# Side-chain changes in a nanobody directed at KhpA

The target is the RNA-binding protein KhpA from Chloroflexota.

Target sequence: MAETSDRNEEDTRDFSDEDGSPVDAMREMIEYIARALASNPDNVSVTDEGDGDHIFLRLSVDDEDKGKVIGRNGRVAQSMRSLLRVAAVKTDTRVSLEID

Starting nanobody, numbered sequentially rather than by an antibody scheme: QVQLVETGGGLVQTGGSLRLSCKASGRVSSLRAMGWFRQAPGKERDFVAKIGLRDGSTTYADSVKGRFTISRDNASNMVYLLMNNLKPEDTAVYYCAATQSFVLNPYNPSLYQYWGQGTQVTVSS

Co-folded model of the target and the binder:
């Protein structure tokens, strides 16, 4: 029997469910990239909000790392947004990335 | 998207024990870590303990090591803090916190996006 919920148990999901959703994949991708670029990877976080039609990702880094994740002329941030846009096409969703 | 509710606080004598519980609801499968912070009057929130929800790894503040145990029940979406050998300096409001991110610096409250309302623990002399 699968660990996943049946039709009537969507509200009983638990911590161990790997939800595999496109939103989780997008968040993890940005998290991975930002940690690879940051001097303080331990203080990187990425969260998501919004509904199934529009996903808002928020990347938070230390002040000294903001320039690294934005890049000269915004090129790094634009690259991350391009990757998100391509990933979002597969699921017919809109995604926005905000860098705090 | 995630709600956290703490229970189990109360008044206890020095040397006593309490177990705090935190129930997570909503989009809980996205959570990577949960933990406990505490705040005494006039002080900042201080880290107490963190547990990784996927790997079960734990981290404790030095002031509580050996006395407190954080644990989880993933099937019920509960995280617990068992507090033994309580001291008056443990008196505080205890907050459950959660994050969608893997937490490498558990002392940083900014890495946690979701917070409960807190439960009071009072340790009397």
């Amino acid at each position: 029997m699968a660990e996943t919920s049946d039709r009537n148990e969507e509200d009983t999901r638990d911590f161990s469910d790997e939800d595999g959703s496109p939103v989780d994949a997008m968040r993890e991708m940005i998290e991975y990239i930002a940690r690879a670029l940051a001097s303080n990877p331990d203080n990187v976080s990425v969260t998501d909000e919004g509904d199934g039609d529009h996903i808002f990702l928020r990347l938070s880094v230390d002040d000294e790392d903001k320039g690294k994740v934005i890049g000269r002329n915004g090129r790094v941030a634009q690259s991350m947004r391009s990757l998100l846009r391509v990933a979002a096409v597969k699921t017919d969703t809109r995604v926005s990335l905000e860098i705090d | 998207q995630v709600q956290l509710v703490e229970t189990g606080g109360g008044l206890v004598q020095t040397g006593g024990s309490l177990r705090l519980s935190c129930k997570a609801s909503g989009r809980v499968s996205s959570l990577r870590a949960m933990g406990w912070f505490r705040q005494a009057p006039g002080k900042e929130r201080d880290f107490v303990a963190k547990i990784g929800l996927r790997d079960g790894s734990t981290t404790y503040a030095d002031s509580v090591k050996g006395r407190f145990t954080i644990s989880r029940d993933n099937a019920s979406n509960m995280v617990y803090l068992l507090m033994n050998n309580l001291k008056p300096e443990d008196t505080a409001v205890y907050y459950c916190a959660a994050t969608q991110s893997f937490v490498l610096n558990p002392y940083n409250p900014s890495l946690y996006q979701y917070w409960g309302q807190g439960t009071q623990v009072t340790v009397s002399s």

All structures and binding effects described here are computed predictions, not experimental findings.

## Step 1: Gln100→Arg/Gln113→Glu

In the binder's CDR3, Gln100 hydrogen-bonds to target Arg27 and Asp48, while Gln113 rests against target Thr47. Swap in Gln100→Arg/Gln113→Glu and the nanobody ends up a weaker predicted binder. No reliable binding mode emerges, so neither charge can be blamed individually. The starting design remains the parent sequence.

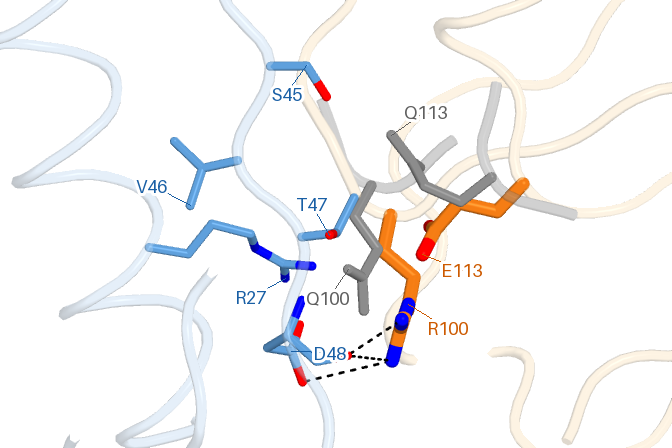
Gln100→Arg/Gln113→Glu near target Arg27, Thr47 and Asp48, with old side chains gray, new ones orange and target residues blue. Only one of the repeated predictions is pictured each time, with dashes for its possible hydrogen bonds; the text goes by what most predictions agree on, which may be fewer bonds.

## Step 2: Leu53→Arg

Leu53, in CDR2, lies against Phe15 in a target loop. With arginine introduced, predicted affinity falls, and the mutation is dropped. The binder's placement becomes uncertain, perhaps because a charged group replaces a snug nonpolar contact.

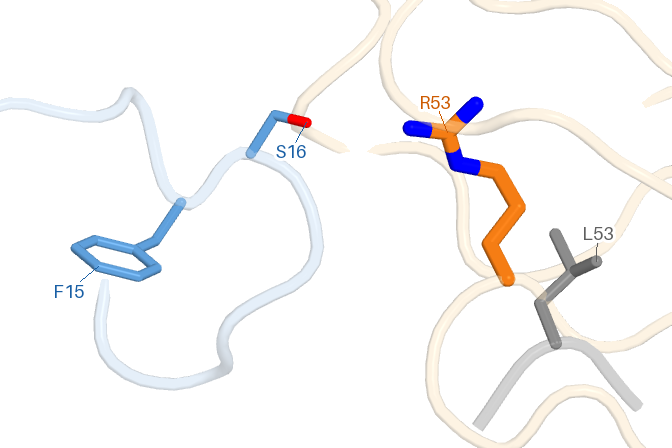
Leu53→Arg beside target Phe15 and Ser16.

## Step 3: Met34→Ile/Leu53→Trp/Arg54→Ser/Leu111→Lys

Binder Met34 (CDR1) and Leu53 contact target Phe15, Arg54 (CDR2) pairs with target Glu18 and Glu28, and Leu111 (CDR3) touches target Asn43. Next to the parent sequence, this variant is predicted to bind worse and is discarded. It docks unreliably, and any of these disturbed contacts could be responsible.

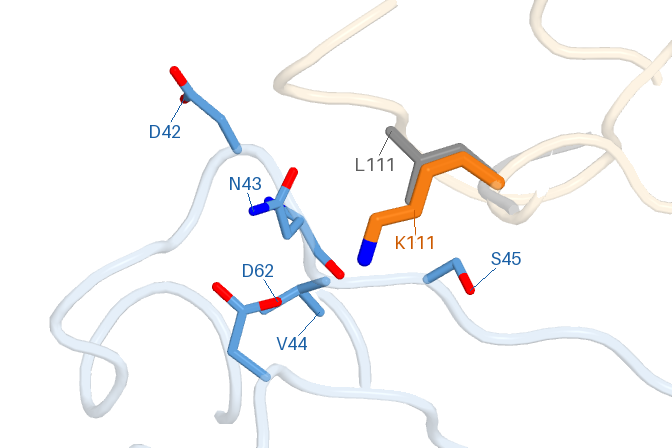
Leu111→Lys near target Asp42 and Asn43, overlaid on the parent's pose.

## Step 4: Arg32→Asn/Leu104→Gly

Binder Arg32 (CDR1) sits near the like-charged target Arg27, and Leu104 (CDR3) leans on target Asp42. If both mutations are engineered in, the target is expected to find the binder a tighter partner, making this the new parent sequence.

Asn32 has no lasting contact and Gly104 only grazes Asp42. Binder Asn105 gains a backbone hydrogen bond with that aspartate, while Phe102 trades its hydrogen bond to target Arg35 for packing. Reduced repulsion or a resettled CDR3 may explain the gain.

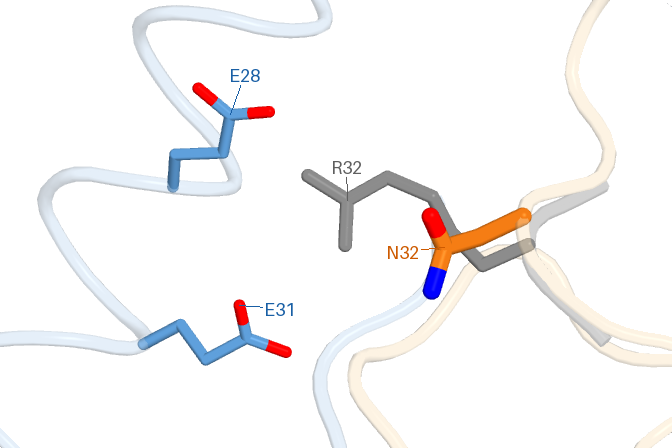
Arg32→Asn near target Glu28 and Glu31.

## Step 5: Leu53→Phe

Binder Leu53 still contacts target Phe15. The complex bearing Leu53→Phe is predicted to be looser than the parent's, so leucine stays. The model finds no convincing arrangement, suggesting that nonpolar character is insufficient and shape also matters.

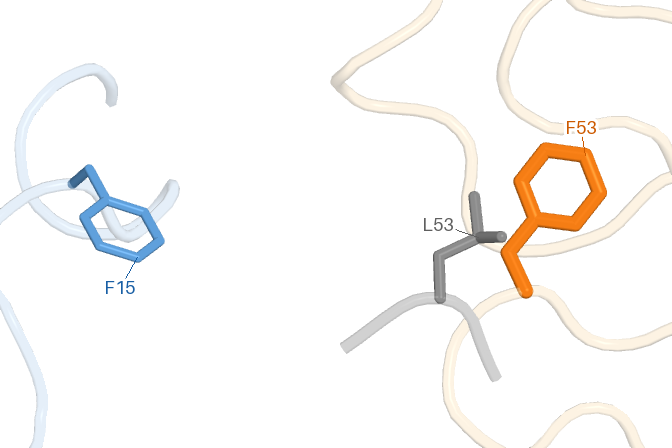
Leu53→Phe beside target Phe15.

## Step 6: Val28→Ile/Ser29→Lys/Ser101→Met/Gly104→Thr

In CDR1, Val28 touches target Asp14 and Phe15, and Ser29 meets target Arg13 and Asp17. In CDR3, Ser101 hydrogen-bonds to target Glu31 and the Val46 backbone, and Gly104 grazes target Asp42. Swap in all four and the nanobody becomes a much weaker predicted binder, leaving the parent unchanged. Its position is unresolved; every side chain grows, so crowding is plausible.

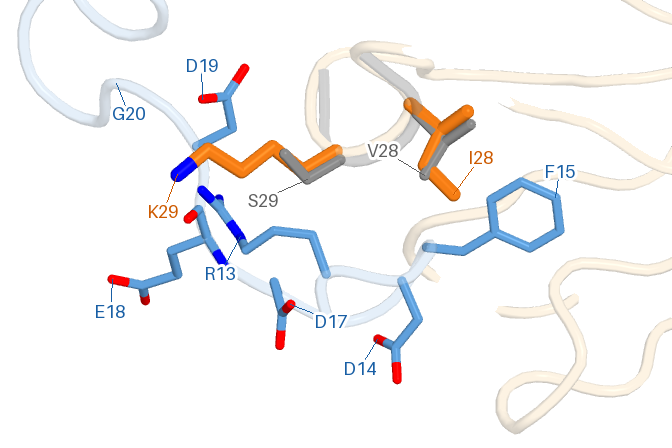
Val28→Ile/Ser29→Lys near target Arg13, Asp14, Phe15 and Asp17, overlaid on the parent's pose.

## Step 7: Phe102→Gly

Phe102, in CDR3, rests on target Arg35 and hydrogen-bonds through its backbone to target Glu31. With glycine introduced, predicted affinity rises, and the variant becomes the parent sequence.

The backbone bond survives, although the ring's packing and binder Ser101's bond to Glu31 disappear. The contacts do not explain the gain; glycine's flexibility may help the loop fit against the target helix.

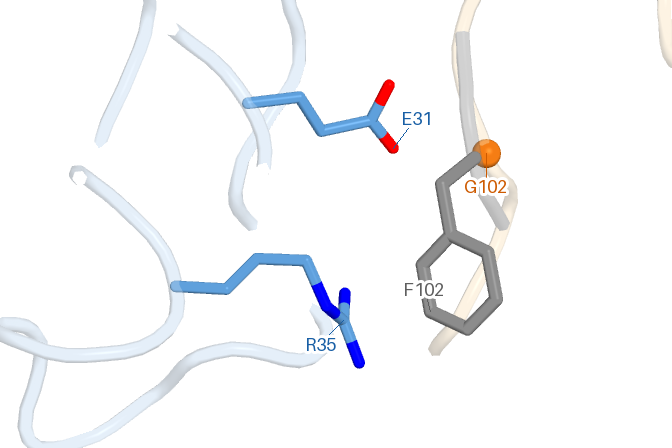
Phe102→Gly beside target Glu31 and Arg35.

## Step 8: Gln100→His

Binder Gln100 lies along target Arg27 and hydrogen-bonds to both the backbone and side chain of target Asp48. Next to the parent sequence, the Gln100→His variant is predicted to bind far worse and is set aside.

His100 makes a backbone hydrogen bond to that arginine but loses Asp48. A rigid ring probably cannot reproduce the reach and bonding geometry of glutamine's amide.

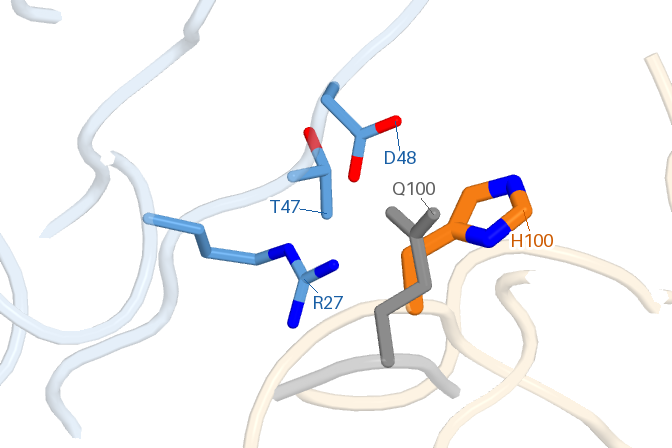
Gln100→His near target Arg27, Thr47 and Asp48.

## Step 9: Arg27→His

The binder's own Arg27, in CDR1, forms salt bridges with target Asp24 and Asp48, despite lying near target Arg27. If histidine is engineered in, the target is expected to find the binder a looser partner, so arginine is retained. Shorter and mostly neutral, His27 makes no persistent contact, suggesting that the salt bridges outweigh the repulsion.

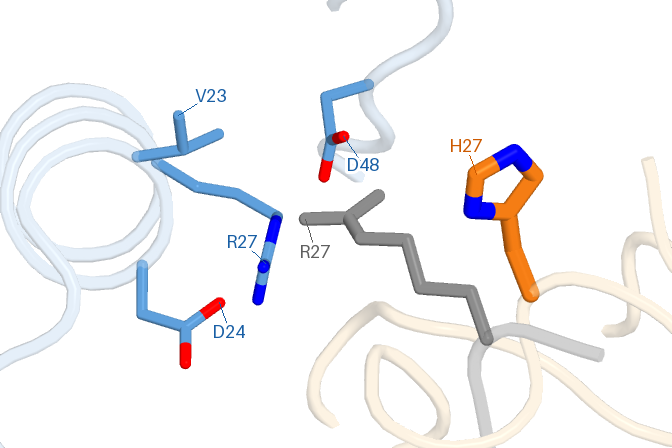
Binder Arg27→His near target Asp24, Arg27 and Asp48.

## Step 10: Asn32→Arg/Ala33→Val/Gly52→Ser/Gly104→Tyr

Binder Asn32 and Ala33 (CDR1) and Gly52 (CDR2) have no stable target contacts, and Gly104 only brushes target Asp42. The complex bearing these four mutations is predicted to be tighter than the parent's, and all are carried forward.

Tyr104 hydrogen-bonds to target Glu31 and packs against Glu31, Arg35 and Asp42. The restored Arg32 now forms a salt bridge with Glu31, so its earlier repulsion appears to depend on context. Val33 and Ser52 make no steady contact. Engaging Glu31 plausibly helps, although no mutation's contribution is isolated.

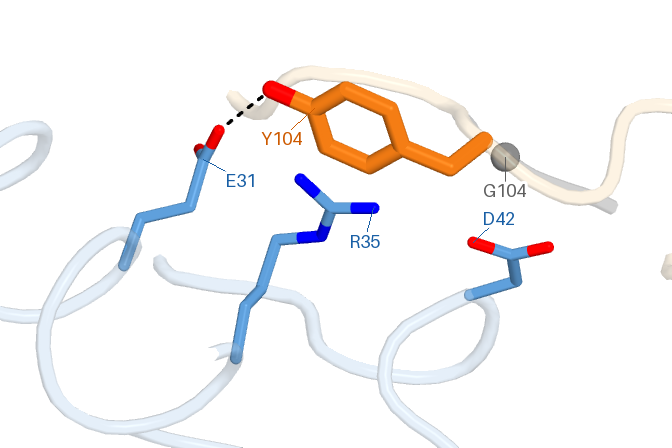
Gly104→Tyr among target Glu31, Arg35 and Asp42.

## Step 11: Ser29→Trp/Ser101→Asn/Tyr104→Phe/Leu111→Val

Binder Ser29 skims target Asp14 and Asp17, Ser101 adjoins target Ser45 and Val46, Tyr104 bonds to target Glu31, and Leu111 touches target Asn43. Swap in this set and the nanobody ends up a far weaker predicted binder, so it is rejected. No dependable complex emerges. Losing the tyrosine hydroxyl and enlarging Ser101 are among the possible causes.

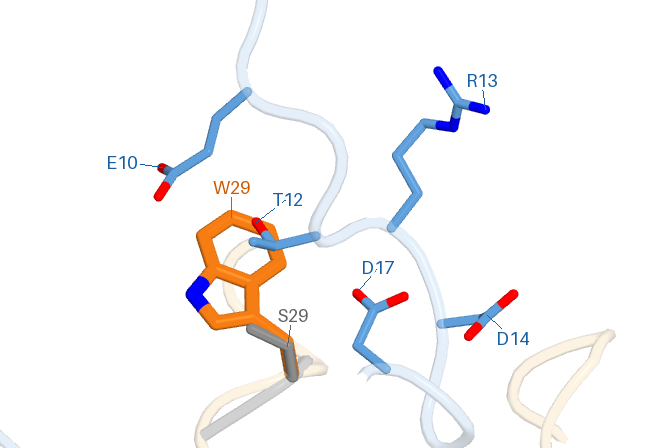
Ser29→Trp near target Arg13, Asp14 and Asp17, overlaid on the parent's pose.

## Step 12: Leu53→Pro

Binder Leu53 continues to lie against target Phe15. With proline introduced, predicted affinity falls, and the parent stands. Pro53 keeps the contact, which leaves the loss unexplained; it may fit less closely or constrain CDR2.

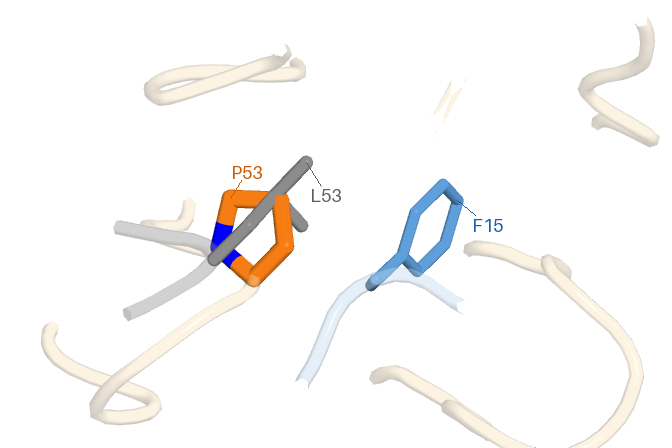
Leu53→Pro beside target Phe15.

## Step 13: Arg27→Leu/Ser29→Asp/Gly102→Ala/Tyr104→Gly

Binder Arg27 pairs with target Asp48, Ser29 skims target Asp14 and Asp17, and Gly102 and Tyr104 bond to target Glu31. Next to the parent sequence, this variant is predicted to bind much worse and is not kept.

Leu27 and Asp29 make no steady contact, Gly104 only grazes target Asp42, and Ala102 preserves the backbone bond. Losing both the salt bridge and the tyrosine's contacts probably contributes.

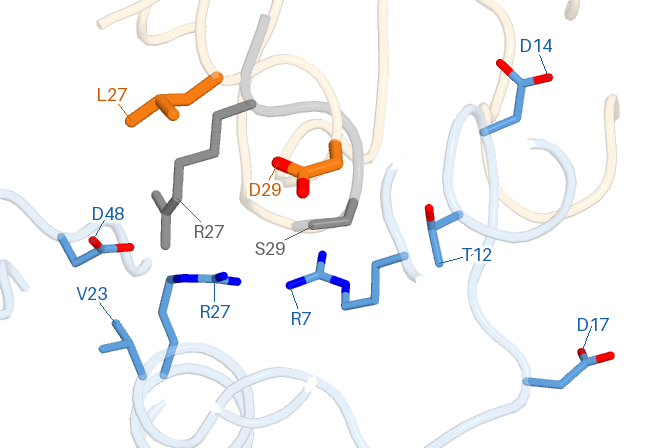
Binder Arg27→Leu/Ser29→Asp near target Asp14, Asp17, Arg27 and Asp48.

## Step 14: Val28→Arg

Binder Val28 rests against target Asp14 and Phe15. If arginine is engineered in, the target is expected to find the binder an essentially unchanged partner, and the parent is kept. Arg28 forms a salt bridge with Asp14, which may simply offset the lost packing.

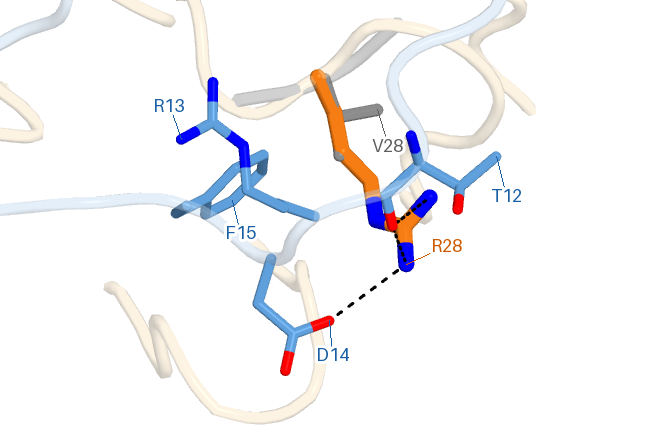
Val28→Arg beside target Asp14 and Phe15.

## Step 15: Asn105→His

Asn105, in CDR3, contacts target Asp42, shares a backbone hydrogen bond with it and also bonds to target Asn43. The complex bearing Asn105→His is predicted to be looser than the parent's, so asparagine stays. His105 retains only the packing, suggesting that this target loop favors a compact amide.

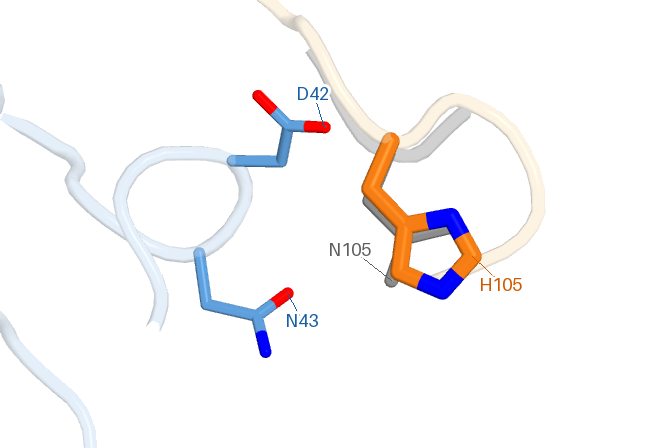
Asn105→His beside target Asp42 and Asn43.

## Step 16: Leu111→Asn

Binder Leu111 sits against target Asn43. Swap in asparagine and the nanobody becomes a much weaker predicted binder, so the mutation is abandoned.

Asn111 only brushes target Asp42, Asn43 and Ser45, and binder Gly102 loses its bond to target Glu31. Leucine's nonpolar bulk may therefore help position the wider CDR3 loop.

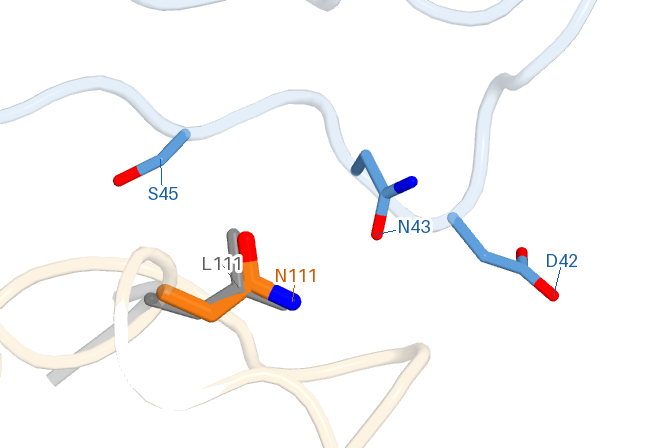
Leu111→Asn near target Asp42, Asn43 and Ser45.

## Step 17: Ser101→Leu

Binder Ser101 nestles against Ser45 and Val46 of a target strand, hydrogen-bonding to the Val46 backbone. With leucine introduced, predicted affinity falls sharply, and serine is retained. The binder has no well-defined placement, probably because leucine lacks the hydroxyl and demands more room.

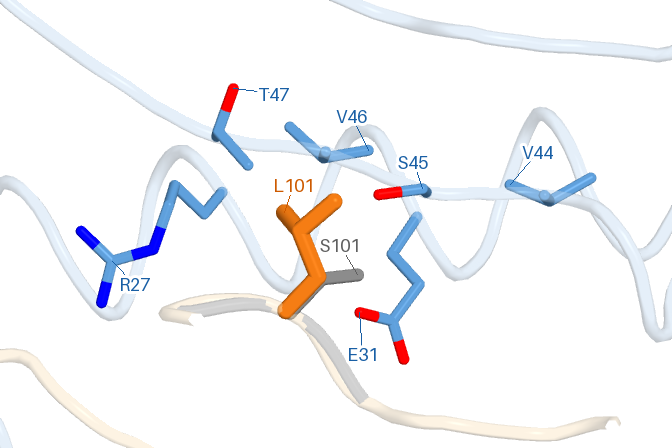
Ser101→Leu near target Ser45 and Val46, overlaid on the parent's pose.

## Step 18: Leu31→Asp/Ser101→Ala/Gly102→Leu/Leu111→Tyr

Binder Leu31 (CDR1) grazes target Phe15, while Ser101, Gly102 and Leu111 engage target Val46, Glu31 and Asn43, respectively. Next to the parent sequence, this variant is predicted to bind far worse and is discarded. Docking is unreliable. Alanine removes the serine hydroxyl without adding bulk, but the accompanying mutations prevent a clean test of that group.

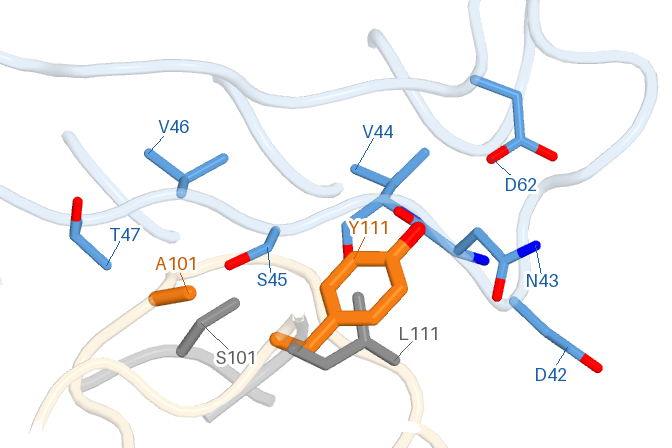
Ser101→Ala/Leu111→Tyr along target Asp42 to Thr47, overlaid on the parent's pose.

## Step 19: Arg54→Lys/Asn105→His/Asn108→Ser/Leu111→Asn

Binder Arg54 pairs with target Glu28, while Asn105, Asn108 and Leu111 in CDR3 all engage target Asn43. If these mutations are engineered in, the target is expected to find the binder a much looser partner, and the parent stands. No trustworthy pose emerges. Asn105→His and Leu111→Asn each lower predicted affinity alone, so the other two mutations cannot be judged.

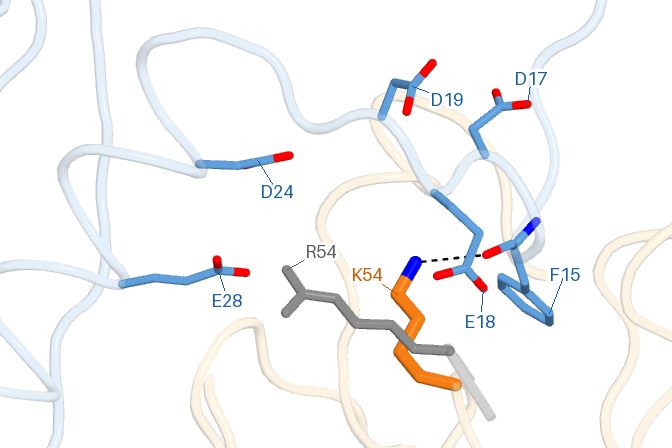
Arg54→Lys near target Glu18, Asp24 and Glu28.

## The resulting design

The best design is that of step 10, which is predicted to bind far better than the start, with a confidently modelled interface. Its net mutations are Ala33→Val/Gly52→Ser/Phe102→Gly/Leu104→Tyr.

Final sequence: QVQLVETGGGLVQTGGSLRLSCKASGRVSSLRVMGWFRQAPGKERDFVAKISLRDGSTTYADSVKGRFTISRDNASNMVYLLMNNLKPEDTAVYYCAATQSGVYNPYNPSLYQYWGQGTQVTVSS

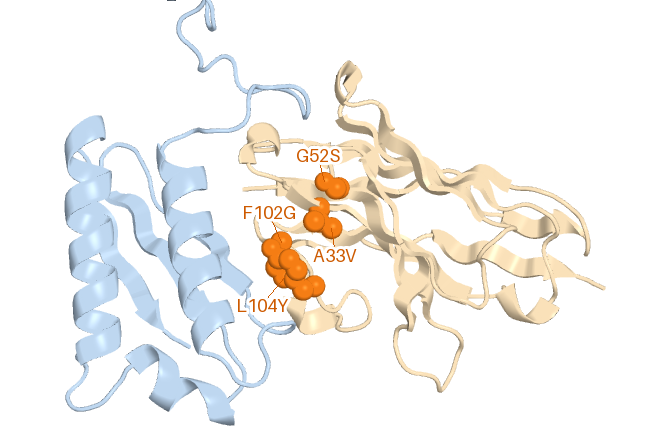
The final complex, with the target pale blue, the binder pale orange and side chains that differ from the start as orange spheres.

## What the predictions favor against KhpA

The predictions favor enclosing target Phe15 with nonpolar binder residues, namely Ala24, Val28, Met34 and Leu53, supported by backbone-directed hydrogen bonds from framework Asn74 and Asn77. Leucine outperforms charged, aromatic and proline replacements at position 53, whereas position 28 tolerates arginine.

Along the target's strand and neighboring loop, they favor precisely sized CDR3 side chains: Gln100 for target Asp48, a small hydroxyl-bearing Ser101 for target Val46, and the amides of Asn105 and Asn108, with nonpolar Leu111, for target Asp42 and Asn43. Against the target helix, the preferred design combines a minimal Gly102 with Tyr104. Binder arginines 27, 32 and 54 pair with target Asp48, Glu31 and Glu28, respectively, although only the first is tested alone.

The models argue against histidine at binder positions 27, 100 and 105, nonpolar bulk at 101, a return to phenylalanine at 102, and a small polar residue at 111.